# Fitting a helical minibinder to a flavodoxin-like protein

We start with a 67-residue, three-helix minibinder that lays its first helix across a flavodoxin-like domain-containing protein from Coriobacteriia. Every structure and effect on binding here is a computed estimate, plausible but unmeasured.

Here is the target: MSGKGYSIVFSSRTGNTAELAETVREALPEGTCEYFGSVNDAVDGGFDSDGNRDHSECSIANGNNKSGFDGSDSSYGDGSCANSAIPASETLFVGFWTNQGVADRETQQLLGQLRNRTIFLYGTAGFGGSEAYFQAILDKTKAFIDDSNTVIGTFMCQGKMPHSVRERYVKMKEQPDHMPNIDTMIENFDKALSHPDANDLEKLANLVSKAIEQ

And the starting binder: MSKEEQAILLEFIFYIFYFIDENEDYFTDEEIDELEKLVKRADYEKNIEMLEEILRRIKRIVEERRQ

Along helix 1, the binder's Leu10, Ile13, Phe14 and Phe17 cover a largely hydrophobic target surface including Phe127, Met161, Tyr169 and Met185. Around it, binder Glu11 hydrogen-bonds to target Tyr133, while binder Asp21 and Glu36 form salt bridges with target Arg168. Each trial mutates the running best, initially this binder.

## Trial 1: F14Q

With F14Q, predicted binding is far stronger. The binder's phenylalanine lay against target Phe127, Met161, Pro162, Val165 and Phe189. Glutamine keeps Phe127 and Met161 and hydrogen-bonds to target Tyr169, while binder Glu4 gains a salt bridge to target Lys140. This greasy-looking site seems to prefer a slimmer side chain with a polar tip. We carry F14Q forward.

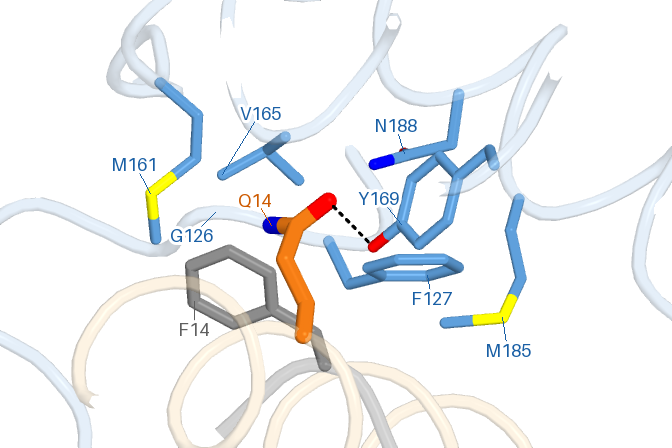
F14Q, with the old side chain gray, the new one orange, and target residues including Phe127, Met161 and Tyr169 blue. The close-ups each come from a single predicted structure, whose polar contacts are dashed; some don't hold up in repeat predictions, and the text doesn't count them.

## Trial 2: I8L

I8L leaves predicted binding about the same. Either isomer rests against target Gln100 and Gly101, so this loop appears indifferent to where the side chain branches. We keep isoleucine.

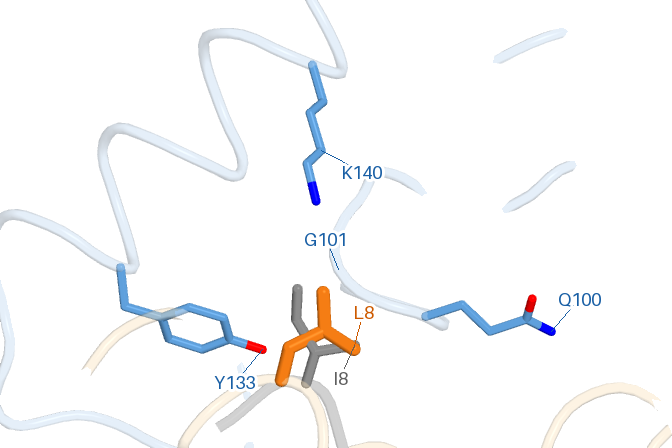
I8L beside target Gln100 and Gly101.

## Trial 3: I20Q

I20Q is predicted to bind far worse. The binder's Ile20 only grazes target Arg168, yet the variant cannot be placed reliably on the target. The contacts don't explain this; perhaps isoleucine supports the binder's own helical bundle. The running best stands.

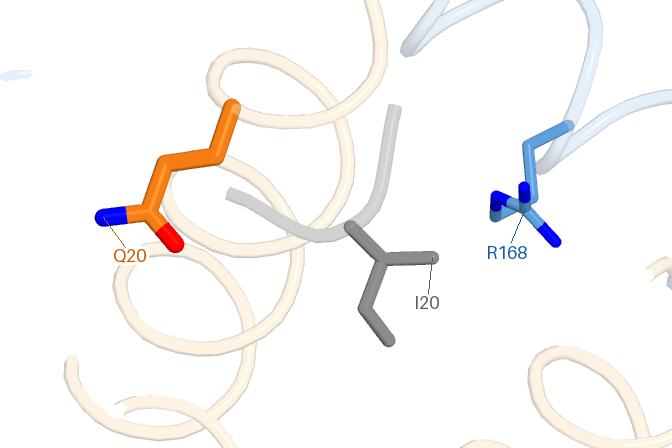
I20Q laid onto the earlier design's pose, near target Arg168.

## Trial 4: Q6Y/A7L

Q6Y/A7L outperforms the running best in silico. Where binder Ala7 met target Tyr133, leucine also reaches target Phe127. Binder position 6, previously without a lasting contact, now brushes target Asn181. Fuller coverage of the aromatic patch is a plausible cause, but neither mutation is tested alone. Both join F14Q in the running best.

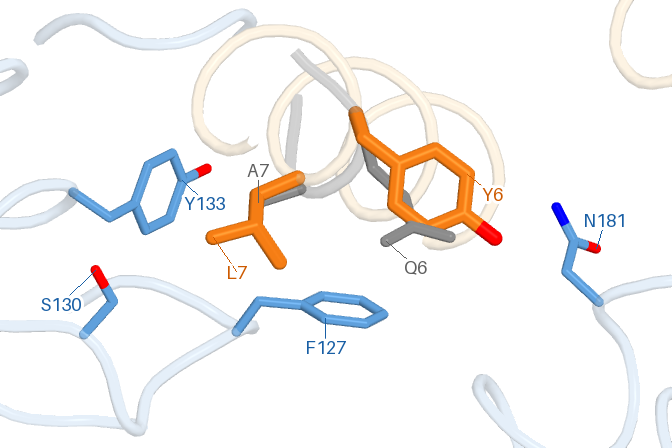
Q6Y/A7L with target Phe127, Tyr133 and Asn181.

## Trial 5: E4V/Y44K

For E4V/Y44K, the predicted effect is neutral. Binder Glu4 touched target Ala136 and paired with Lys140; valine instead leans on target Ala132 and Tyr133, possibly trading charge pairing for nonpolar contact. Binder position 44 stays off the interface. We adopt neither.

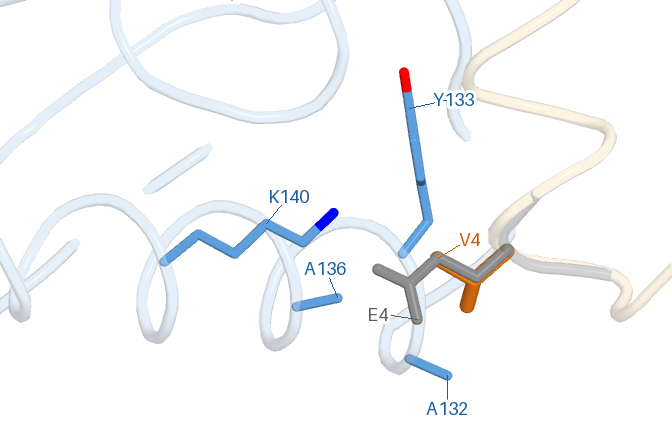
E4V among target Ala132, Tyr133, Ala136 and Lys140.

## Trial 6: E11D/D33K

E11D/D33K is about level with the running best by the score. Binder Glu11 lies along target Ala125, Gly126 and Phe127, hydrogen-bonding to the Gly126 backbone and Tyr133. The shorter aspartate retains only Phe127, suggesting that those bonds are dispensable here. Binder position 33 has no persistent partner either way. Both mutations are left behind.

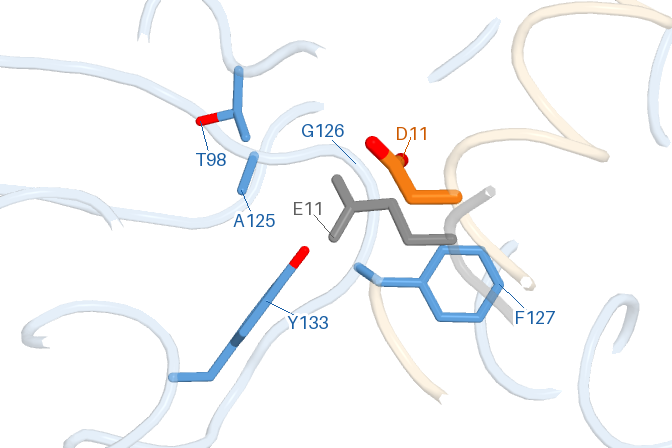
E11D next to target Gly126, Phe127 and Tyr133.

## Trial 7: E52R

E52R is predicted to bind about equally well. On binder helix 3, a glancing contact with target Gln100 becomes a hydrogen bond. Such a peripheral bond probably gains little over bonding to water, and glutamate stays.

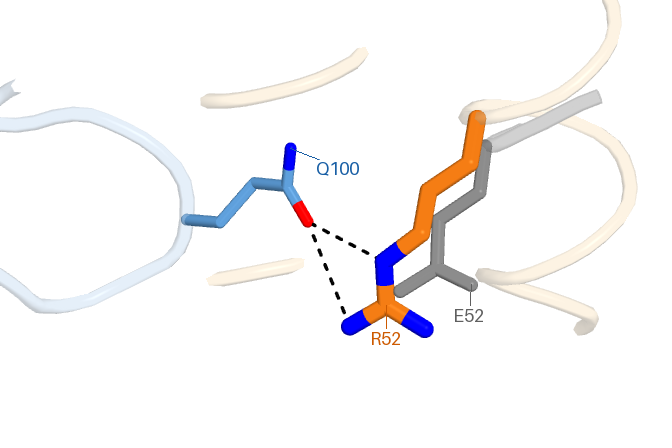
E52R with target Gln100.

## Trial 8: F19H/I20Q

The predicted effect of F19H/I20Q is strongly negative. Binder Phe19 only skimmed the target loop from Asp50 to Asn52, and with both positions polar, no dependable binding arrangement emerges. I20Q did similar damage alone, so we cannot judge the histidine. We discard the pair.

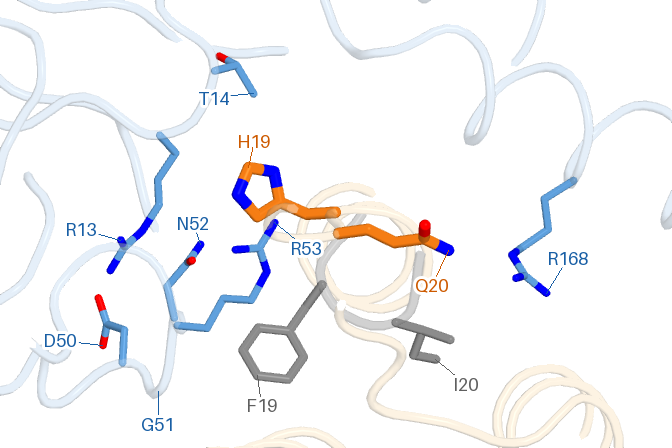
F19H/I20Q laid onto the earlier design's pose, with target Asp50, Gly51, Asn52 and Arg168.

## Trial 9: E4A/D43L

With E4A/D43L, predicted binding is weaker. Binder Ala4 gives up the salt bridge to target Lys140. Binder Leu43 touches target Met179, Pro180 and Asn181, but cannot reproduce aspartate's hydrogen bond to Asn181, and binder Leu7 loses target Phe127. Since losing that salt bridge was tolerated earlier, suspicion falls on D43L, without proof. Neither is kept.

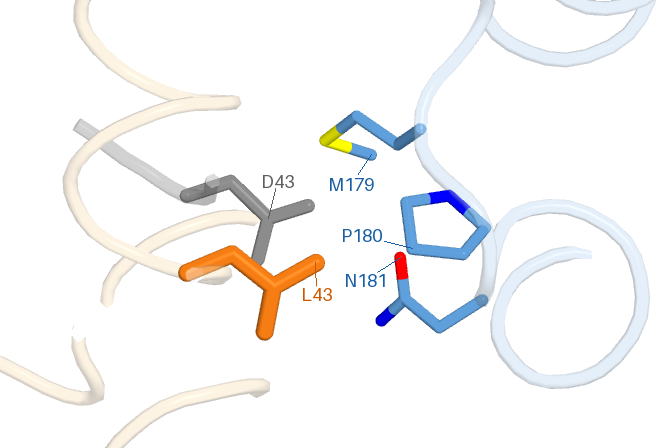
D43L against target Met179, Pro180 and Asn181.

## Trial 10: I48M

I48M makes essentially no difference in silico. Methionine reaches target Gln100, where the binder's isoleucine had no lasting contact. Touching a flexible polar side chain may simply be worth little, and the running best is unchanged.

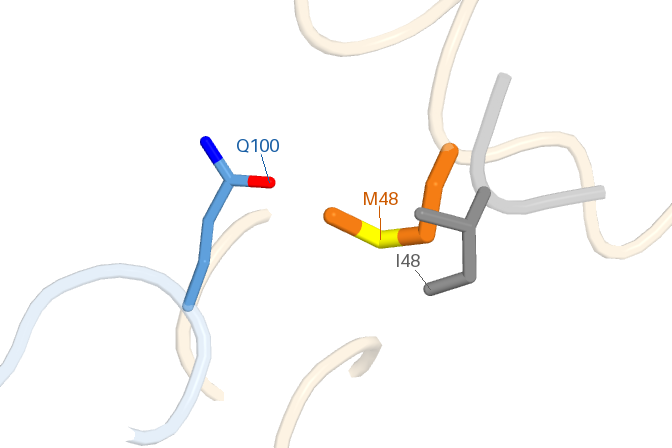
I48M near target Gln100.

## Trial 11: E11T/E63Y

E11T/E63Y is far inferior by the score. Binder Thr11 merely brushes target Phe127 and Tyr133, without glutamate's hydrogen bonds, and binder Tyr63 loses the contact with target Phe47. Aspartate was tolerated at position 11, so the trouble may be the missing carboxylate or threonine's branching, which suits helices poorly. We cannot exclude E63Y, and we drop both.

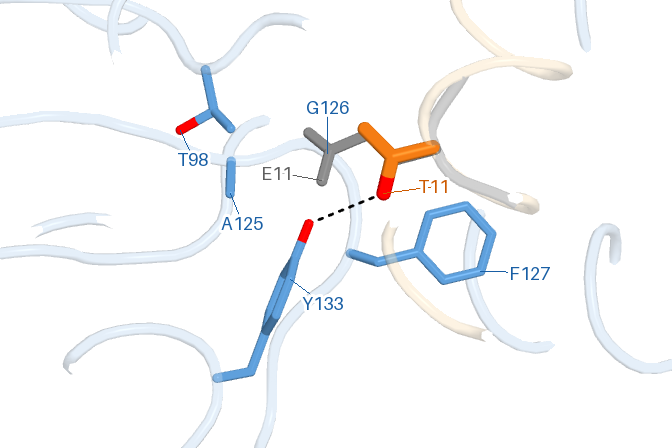
E11T beside target Gly126, Phe127 and Tyr133.

## Trial 12: E11D/D21N

Predicted binding holds steady with E11D/D21N. This time binder Asp11 keeps the bond to the target's Gly126 backbone. Binder Asn21 exchanges the salt bridge with target Arg168 for a hydrogen bond and still bonds to target Ser164, while binder Glu24 now pairs with that arginine. The polar network apparently compensates. Neither mutation goes forward.

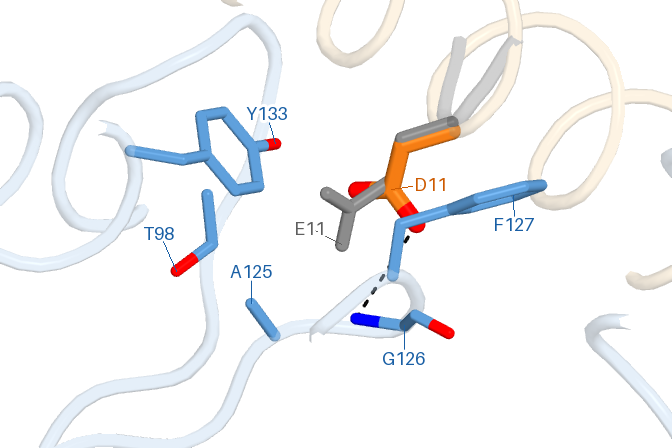
E11D with target Ala125, Gly126, Phe127 and Tyr133.

## Trial 13: L7Y/K40I

L7Y/K40I roughly matches the running best in silico. Binder Tyr7 keeps target Tyr133 and swaps Phe127 for Gly128. Binder Ile40 forfeits lysine's hydrogen bond to target Gln175 and salt bridge to Asp177, but stays against Met172 and Met179. Both positions look tolerant, although opposing effects could cancel. We retain the running best.

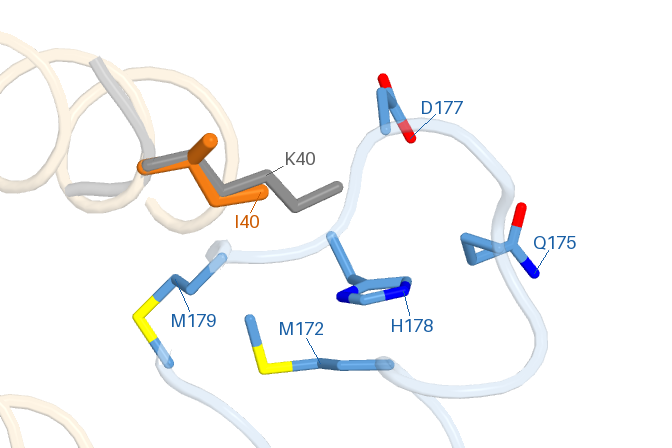
K40I among target Met172, Gln175, Asp177 and Met179.

## Trial 14: K46G/E63R

K46G/E63R has no appreciable predicted effect. Binder loop position 46 remains clear of the target, and binder Arg63 lets go of target Phe47. That contact seems expendable, which points toward E11T as the problem in trial 11. We take neither mutation.

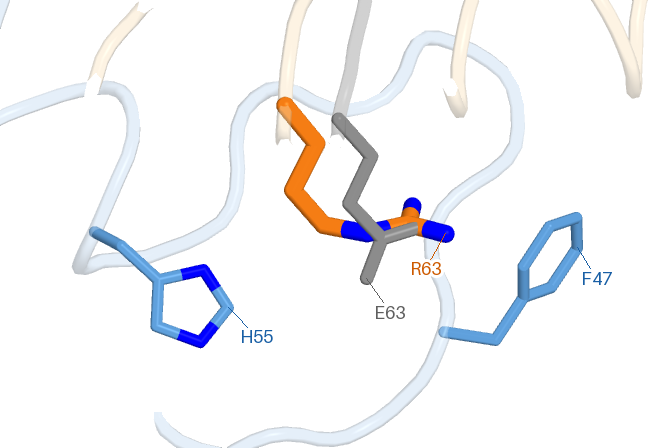
E63R with target Phe47 and His55.

## Trial 15: D21F/E22D

D21F/E22D underperforms in silico. Binder Phe21 lies against target Arg168 but loses both the salt bridge and the hydrogen bond to target Ser164. Binder Asp22 sheds only a faint contact with target Pro162. Given that asparagine was tolerated at position 21, lost polar bonding there is the likelier cause. Both are set aside.

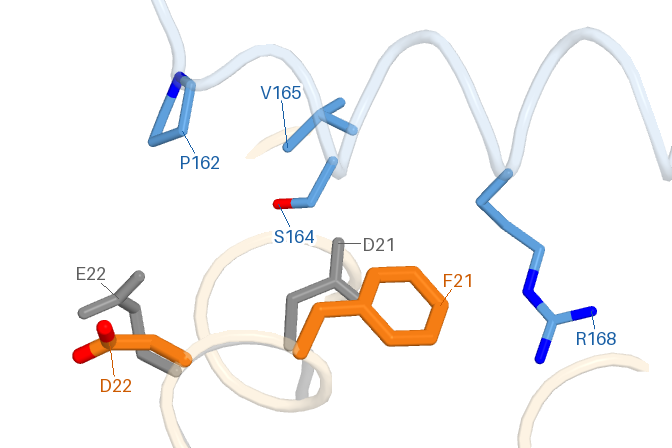
D21F/E22D near target Pro162, Ser164, Val165 and Arg168.

## Trial 16: K40A

K40A is predicted to bind about as well as the running best. Alanine keeps only target Met179, so lysine's polar links appear nonessential. Binder Gln14 also loses its bond to target Tyr169, hinting that the benefit of F14Q goes beyond that bond. Lysine stays.

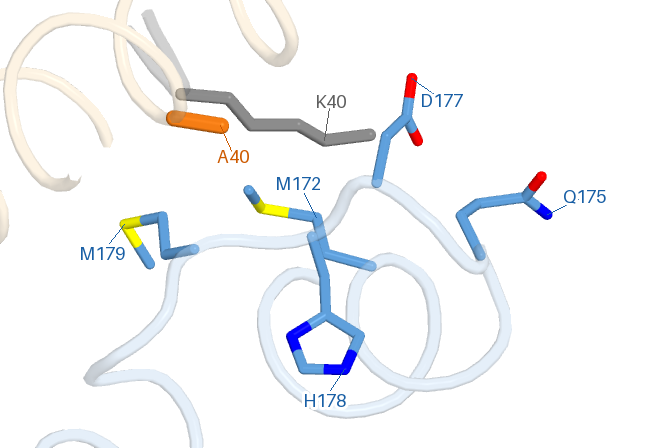
K40A beside target Met172, Gln175, Asp177 and Met179.

## What this target wants

The overall best carries Q6Y/A7L/F14Q and is predicted to bind far better than the start, with a confidently modelled interface.

Its sequence is: MSKEEYLILLEFIQYIFYFIDENEDYFTDEEIDELEKLVKRADYEKNIEMLEEILRRIKRIVEERRQ

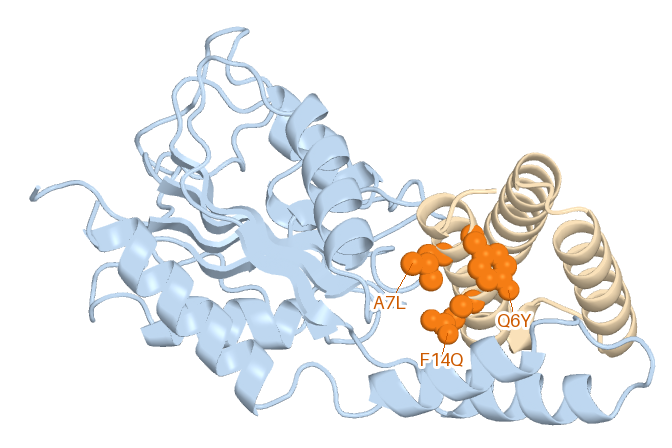
The whole final complex, with the target pale blue, the binder pale orange and side chains that differ from the start as orange spheres.

So the predictions favor an interface carried by binder helix 1. They prefer glutamine over phenylalanine at position 14, facing target Phe127, Met161 and Tyr169. Around it, the best design places Leu7, introduced together with Tyr6, and the hydrophobic Leu10, Ile13 and Phe17, which were never varied.

They also appear to favor an acidic side chain at binder position 11, a hydrogen-bonding one at 21 for target Ser164 and Arg168, and aspartate at 43 for target Asn181, though each inference rests on paired mutations. Binder positions 8, 40, 48 and 52 accept the substitutions tried with little change.

Finally, they argue against replacing those polar anchors at 21 and 43 with hydrophobic side chains, and most clearly against glutamine in place of binder Ile20, however little of the target that residue touches.